Substitutions at the interface of a nanobody and a bacterial KTSC domain-containing protein

The nanobody covered a patch of its target, a bacterial KTSC domain-containing protein, formed by the N-terminal loop and the strands beside it. This surface combined exposed backbone and polar side chains with a few small hydrophobic residues. All structures and changes in binding described here were computed, and none was measured.

Target sequence: MQPYGNRSGISGVVAYEIGEDFVRAQFDGGETYRYSKKGVGARHLAELKRLAKLGEGLSTYISQHPEVRHGYDRDDPPG

Starting nanobody sequence: DVQLVESGGGLVQPGGSLRLSCAASESLSNIKTMAWYRQGPGEQRELVAVILRSGTAFYADSVKGRFTISRDNAKNMVYLLMSNLRPEDTAVYYCNRNNRGPWGQGTQVTVSS

Computed backbone of the complex, before any changes:
Amino acid sequence: MQPYGNRSGISGVVAYEIGEDFVRAQFDGGETYRYSKKGVGARHLAELKRLAKLGEGLSTYISQHPEVRHGYDRDDPPG
Amino acid sequence: DVQLVESGGGLVQPGGSLRLSCAASESLSNIKTMAWYRQGPGEQRELVAVILRSGTAFYADSVKGRFTISRDNAKNMVYLLMSNLRPEDTAVYYCNRNNRGPWGQGTQVTVSS
């Protein structure tokens, strides 16, 4: 996983991993969530990848889109 | 806010090692995330490593396998052990509360033959 830039200084996201069809986000409480194309759709996945690389807005986007927040992969234990 | 003082920098030959220290003005026990950054000549400040309160750490690809971040919450210290140093590691190194709050003066690391 790569460190998340946290350009706002207030994000709970600390690291991310980008794969072909997923983004994995590591939170400062220890939780890890994977968001895949099948779980959140291609448009949300593309935006998640962009925000992860930018280092700003990732956790806000997840919280503002219930279909993303609830669409994480439940069969992917951290790894 | 937490004040931070970096130390341990210096001049070292390529392949050498240094350990940087960061003294915090407050207990780290309640601080979830600490990080090290660096800024080379004419460059933007870049994130090098982050460490959670648990000790779980993440590294930029440029330093993975060579650098180790650690924290001692009881002593209010954060460390960066740097091994196999290269000229491109030359920079001022800063610790920070994950891009939050004030920055210290940093500590200079110079890798030169």

Residues were numbered sequentially along each chain, without an antibody numbering scheme. In the starting model, binder K32 and T33 in CDR1 lay against target D28 and V14, respectively. In CDR2, V50 met target P3, L52 met V14 and D28, and F58 spanned M1, V14, A15 and Q26. Framework L47 also rested on target P3, while D61 hydrogen-bonded to Q2. From CDR3, N98 and N99 formed hydrogen bonds with the target loop at N6 and R7. A script chose the substitutions, all in the binder, and each variant was built on and compared with the best design so far, termed the working design.

The first variant, Y59I, left computed binding about the same. Both tyrosine and isoleucine only grazed target M1, Q2 and P3, suggesting a peripheral position. Binder F58 gained contact with target P3, while T33 lost V14 and L52 lost D28. The starting sequence remained the working design.

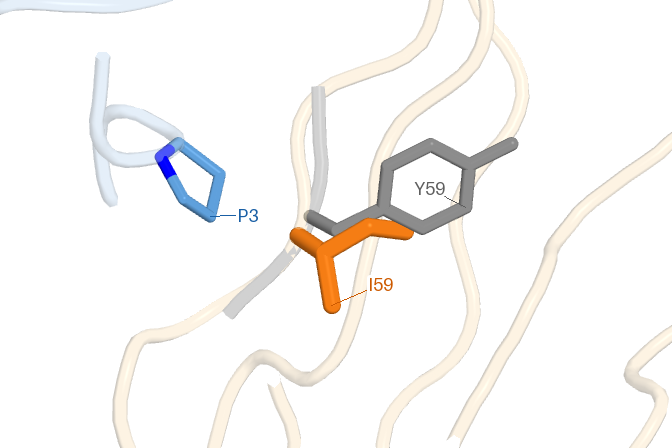
Binder Y59I beside target P3, with the old side chain in gray, the new one in orange and the target in blue. The close-ups each come from a single predicted structure, whose polar contacts are dashed; the text counts only contacts that most of the models share.

With K32G, F58W and N99V, computed binding fell sharply, and the variant was discarded. The nanobody adopted a different pose: G32 only brushed target D28 and G29, W58 lay on I10, and V99 met F27, S59 and I62. Valine lacks the amide with which binder N99 could bond to the target backbone, but no single substitution could be blamed for the move.

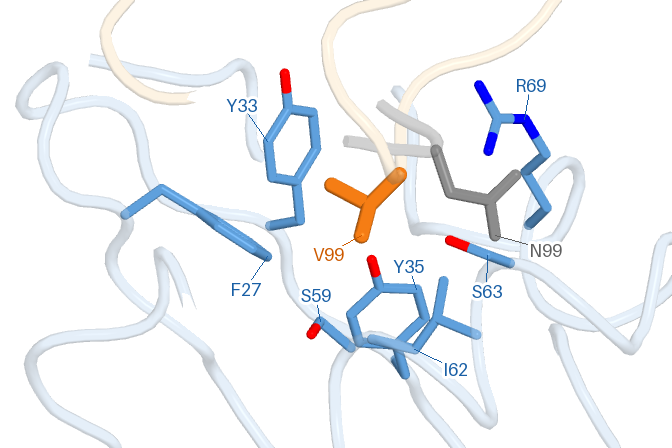
N99V with target F27, S59, I62 and nearby residues, the old binder overlaid on the variant's pose.

The combination T33V, T56S and N98H was superior by the score and became the working design. Binder H98 kept the main-chain hydrogen bond and packing that N98 had made with target N6, and added a hydrogen bond to the Y4 backbone and contact with V14. An imidazole can supply both a polar nitrogen and a flat packing face, which plausibly suited this junction of loop and strand. V33 offered target V14 a wholly nonpolar neighbor, while neither residue at binder position 56 made lasting contact. The individual contributions were not separated.

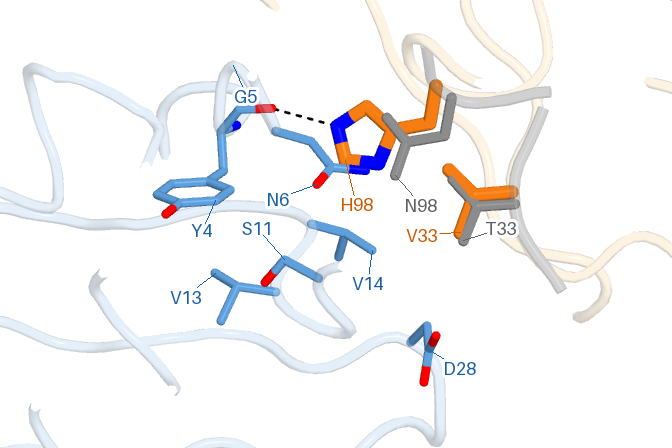
N98H and T33V with target Y4, N6, V14 and surrounding residues.

V50P, F58L, N99R and R100T together were far inferior by the score, and no reliable binding arrangement was predicted. In the working design, binder V50 covered target P3, F58 covered M1, A15 and Q26, N99 bonded to the backbone of N6 and R7, and R100 bonded to that of G9. Both CDR2 and CDR3 had thus been disturbed, and proline may also have distorted the strand at position 50.

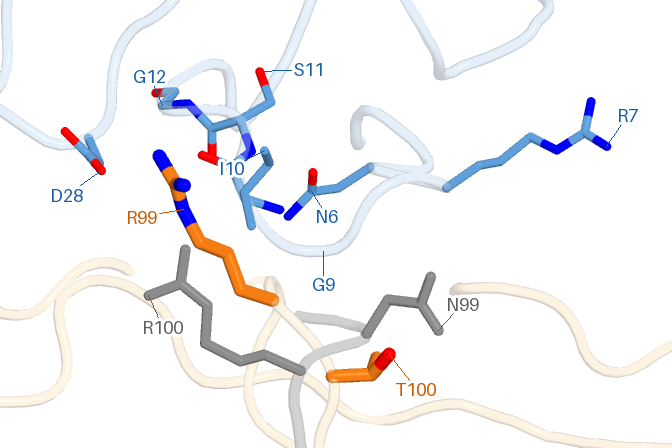
N99R and R100T overlaid on the earlier pose, near target N6, R7 and G9.

Computed binding also dropped steeply for K32I, F58V, Y59K and H98L, leaving no dependable model of the complex. Isoleucine removed the positive charge beside target D28, valine shortened the side chain facing M1, A15 and Q26, and leucine could not reproduce a side-chain hydrogen bond to Y4. Any of these might have mattered, as might the lysine introduced at the edge of the interface.

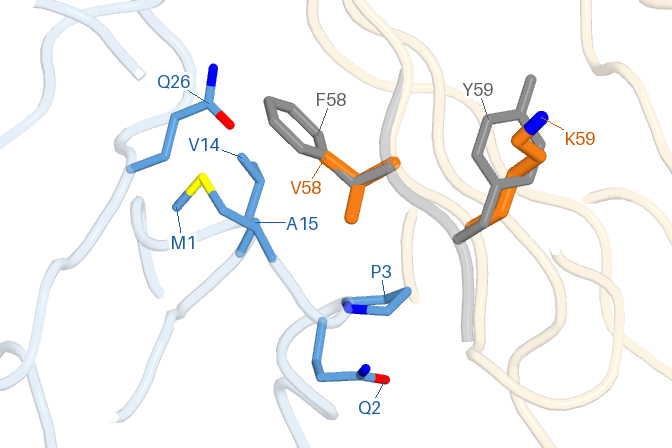
F58V and Y59K beside target M1, Q2, P3, A15 and Q26.

F58L alone was markedly inferior by the score. Where phenylalanine had reached target M1, A15 and Q26, leucine retained only A15, and an added hydrogen bond from binder H98 to target N6 did not compensate. Hydrophobic character was apparently insufficient here without a means of engaging the neighboring residues.

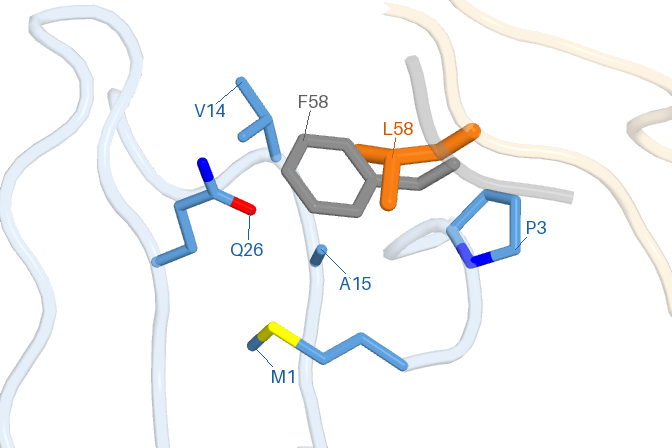
F58L with target M1, P3, V14, A15 and Q26.

For V33A, L52F, F58E and R100Y, computed binding went far down, and the nanobody could not be placed with confidence. The two binder residues covering target V14 had changed size, one shrinking and one growing. A carboxylate had also replaced the ring beside target A15, and the arginine that bonded to G9 was gone. These possible causes could not be distinguished.

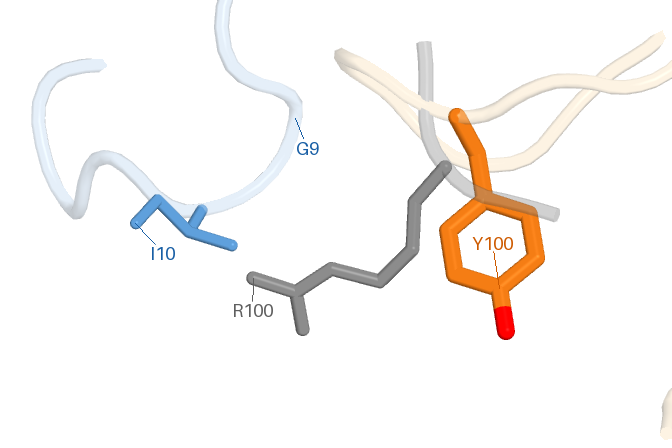
R100Y overlaid on the earlier pose, near target G9 and I10.

F58N raised computed binding and was carried into the working design. Asparagine maintained contact with target M1 and A15, and formed a hydrogen bond with Q26 where phenylalanine had only rested against it. Binder V33 also gained contact with target D28. Leucine is similar in size but had fared poorly, so the benefit probably came from pairing a compact amide with the amide of glutamine.

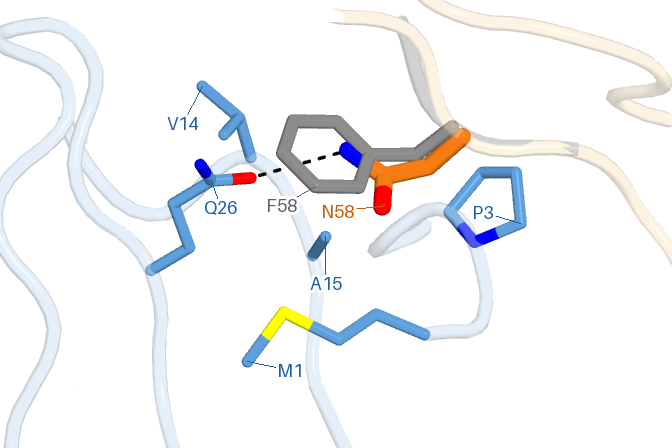
F58N among target M1, P3, V14, A15 and Q26.

The variant N99S proved far inferior by the score. Asparagine had hydrogen-bonded to the backbone of target N6 and R7, whereas serine merely lay against G9. Neighboring binder R100 lost its bond to the G9 backbone as well. Although polar, serine was probably too short to bridge the same backbone groups.

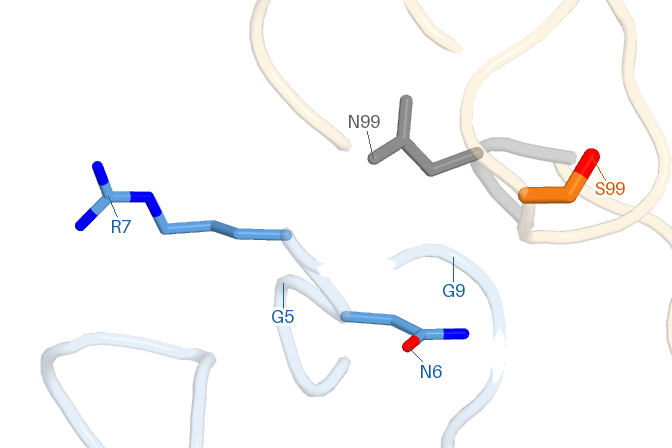
N99S beside target G5, N6, R7 and G9.

R100H caused a large fall in computed binding. In this working design, the arginine bonded to the backbone of target G9 and S11 and lay along G9 and I10, but histidine held no lasting contact. Binder V33 also lost target D28, and main-chain bonds from D61 to Q2 and from H98 to N6 disappeared. The reach and hydrogen-bond donors of arginine may therefore have steadied the wider interface.

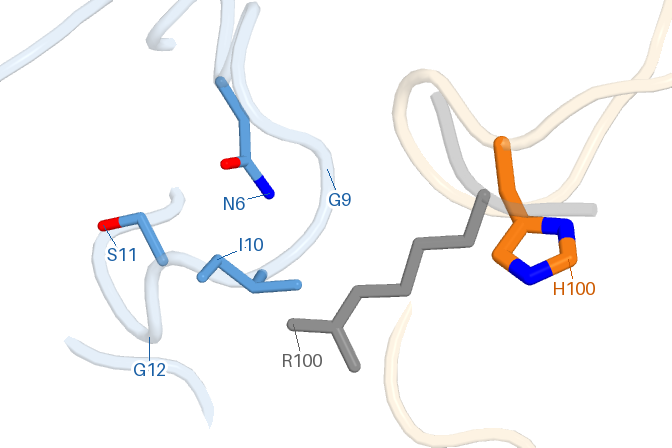
R100H with target N6, G9, I10, S11 and G12.

H98W was likewise much inferior by the score and yielded no trustworthy pose. Histidine had fitted against target N6 and V14 while bonding to the Y4 backbone. Given that both asparagine and histidine had been accommodated, the indole was probably too bulky, or presented its nitrogen in an unsuitable direction.

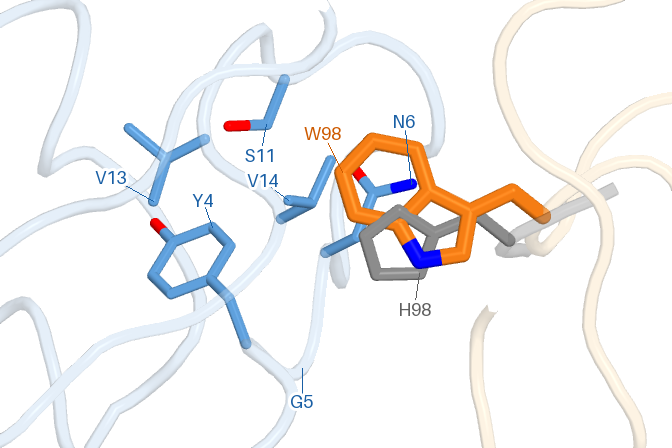
H98W with target Y4, G5, N6, S11, V13 and V14.

Introducing K32Y, L52W and R100Y sent computed binding sharply down, with the placement of the nanobody left uncertain. Binder K32 had by then formed a salt bridge with target D28, L52 lay on V14 and D28, and R100 held the backbone at G9 and S11. The aromatic replacements removed both positive charges and added bulk over V14, but their separate effects were unknown.

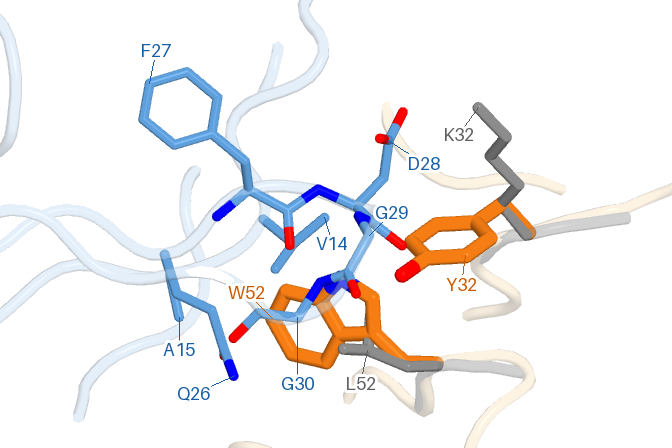
L52W and K32Y overlaid on the earlier pose, near target V14, Q26 and D28.

The CDR3 variant H98A, N99H and R100I was far inferior by the score and had no well-defined bound position. The original residues had hydrogen-bonded to the target loop from Y4 to S11. Alanine and isoleucine have no polar side-chain groups, and histidine differs in shape from asparagine, so much of that network was presumably unavailable.

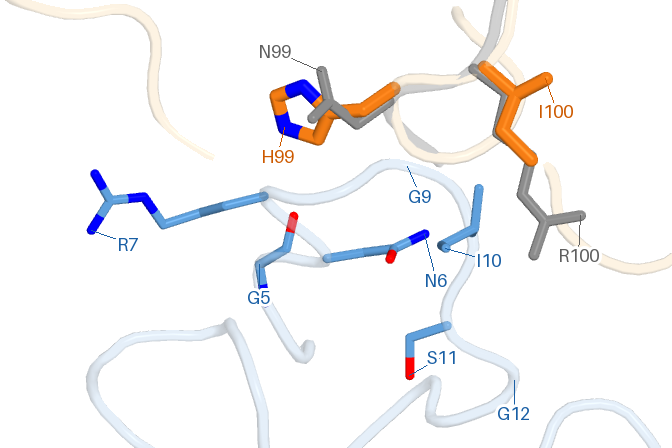
N99H and R100I overlaid on the earlier pose, near target N6, R7, G9 and S11.

With N58W, computed binding declined heavily and no credible complex emerged. Asparagine had lain against target M1 and A15 and bonded to Q26. Tryptophan, larger even than the original phenylalanine, probably crowded this site while failing to reproduce the amide's hydrogen bond.

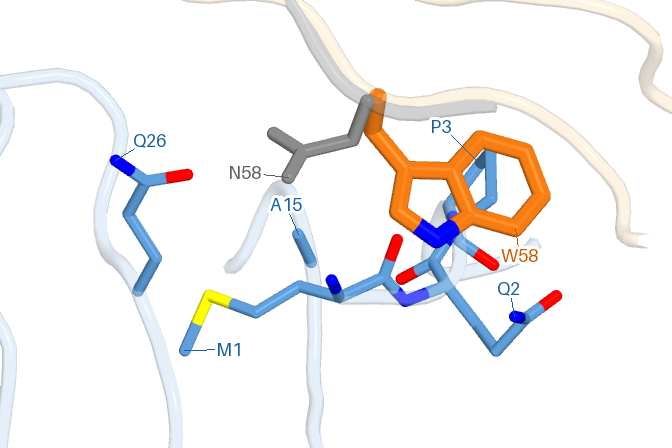
N58W overlaid on the earlier pose, beside target M1, A15 and Q26.

N58D, too, was greatly inferior by the score, again without a reliable pose. Aspartate has nearly the shape of asparagine, but is charged and cannot donate a side-chain hydrogen bond. This suggested that pairing with target Q26 benefited from a donor, or that a negative charge was costly beside nonpolar M1 and A15.

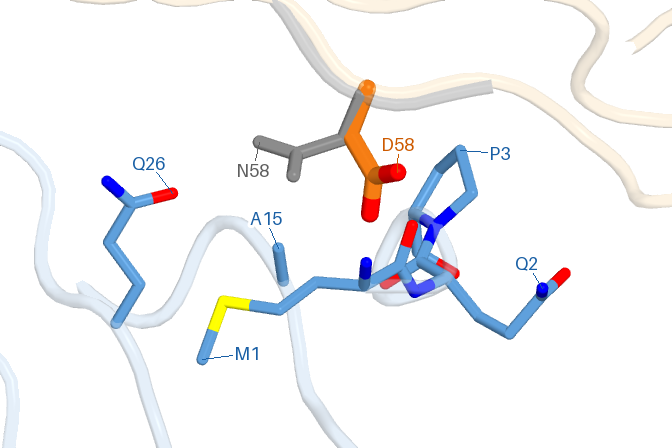
N58D overlaid on the earlier pose, with target M1, Q2, P3, A15 and Q26.

Computed binding went down substantially for L52Y, H98K and R100A, whose docking remained unresolved. Tyrosine enlarged the side chain over target V14 and D28, lysine put a flexible cation in place of the ring between N6 and V14, and alanine could not reach toward G9 and S11. The decline was consistent with the earlier single substitutions at binder positions 98 and 100, although it could not be apportioned.

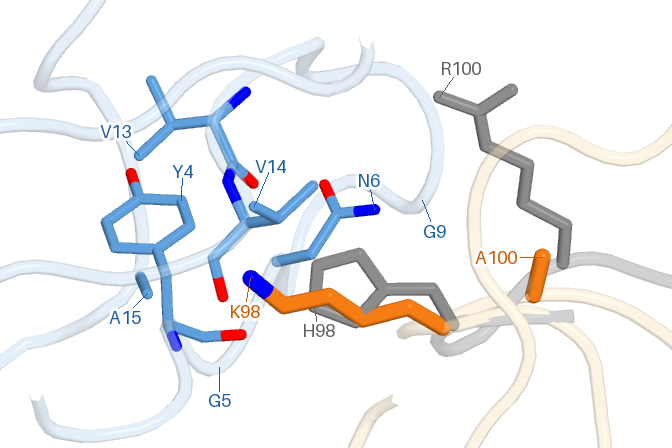
H98K and R100A overlaid on the earlier pose, near target Y4, N6, G9 and V14.

Combining N58Y, H98L and R100N gave a variant far inferior by the score, for which no convincing interface was modelled. Each substitution removed a binder residue that had hydrogen-bonded to the target: N58 to Q26, H98 to Y4, and R100 to G9 and S11. Their combined loss may have left too little to orient the nanobody.

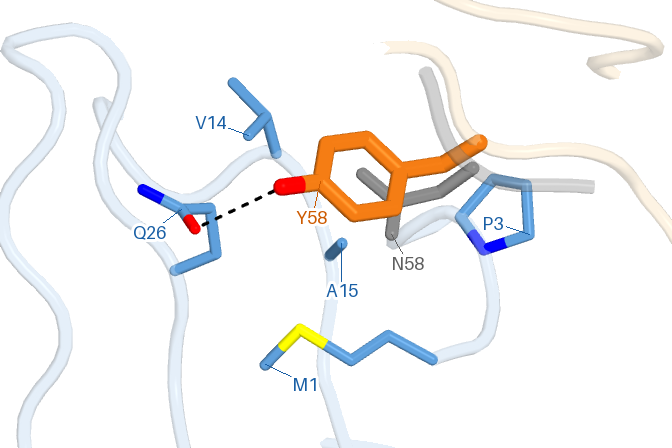
N58Y with target M1, P3, V14, A15 and Q26.

N30G, S56Y, A57P and Y59I together increased computed binding, and all were adopted into the working design. Binder Y56 rested against target Q26, which serine had scarcely reached, making its broad ring a plausible source of the gain. Positions 30 and 57 had no persistent target contact before or after, although glycine and proline could have altered loop conformation. I59 still only skimmed target M1, Q2 and P3, and had made little difference alone in the starting design. No substitution was isolated as the cause.

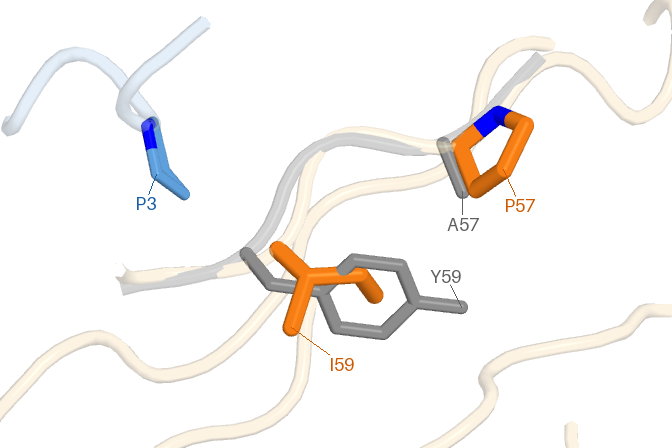
Y59I and A57P near target P3.

On this background, N58Y alone was far inferior by the score. Tyrosine spread over target M1, P3, V14, A15 and Q26, but lacked the hydrogen bond that asparagine had made to Q26. Meanwhile, binder V33 lost target V14 and D28, and L52 lost D28. The ring apparently gained its broader contact at the expense of a polar pairing and the fit of neighboring residues.

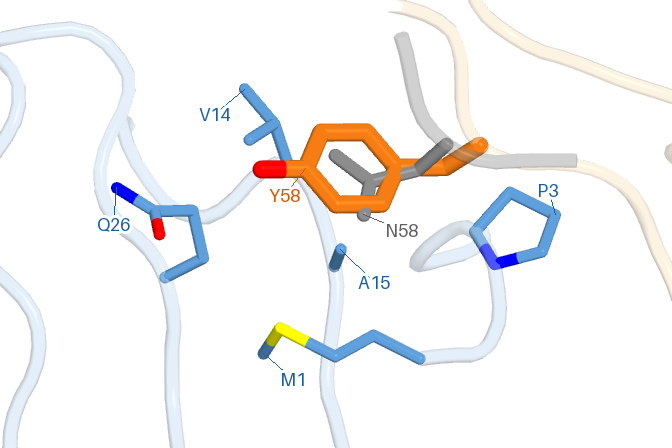
N58Y beside target M1, P3, V14, A15 and Q26.

The best design overall therefore carried N30G, T33V, T56Y, A57P, F58N, Y59I and N98H. It was far superior to the starting design by the score, and its interface was predicted with confidence.

Final nanobody sequence: DVQLVESGGGLVQPGGSLRLSCAASESLSGIKVMAWYRQGPGEQRELVAVILRSGYPNIADSVKGRFTISRDNAKNMVYLLMSNLRPEDTAVYYCNRHNRGPWGQGTQVTVSS

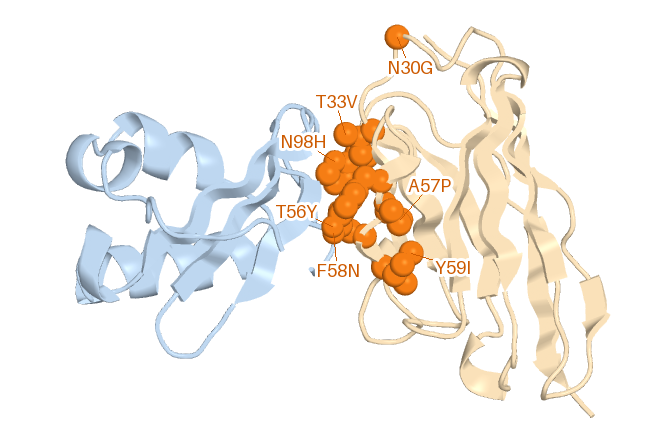
The whole final complex, with the target in pale blue, the binder in pale orange and side chains that differ from the start as orange spheres.

For this target, the predictions favored precisely placed polar side chains around a modest hydrophobic contact. Along the target's N-terminal loop, they favored histidine at binder position 98, bonding to Y4 and N6 and lying against V14, and asparagine at 99, bonding to the backbone of N6 and R7. Arginine at 100 also appeared worth retaining, although its earlier contacts with G9 to S11 were not among those of the final model. At target Q26, the preferred partner was a small neutral amide at binder position 58, with tyrosine at 56 as a plausible support.

The rest of the modelled interface placed aliphatic binder residues V33 and L52 over target V14 and D28, with K32 beside D28. Binder L47, V50 and A60 surrounded target P3, and D61 bonded to Q2, though none of these contacts was probed by a single substitution. The predictions argued against leucine, aspartate, tyrosine or tryptophan at binder position 58, tryptophan at 98, and the shorter serine at 99 or histidine at 100. Aromatic residues at 52 appeared only in poorly performing combinations, so the evidence against them was weaker. Overall, predicted binding favored preserving the hydrogen bonds to the target loop and Q26 over adding bulk at the positions that made them.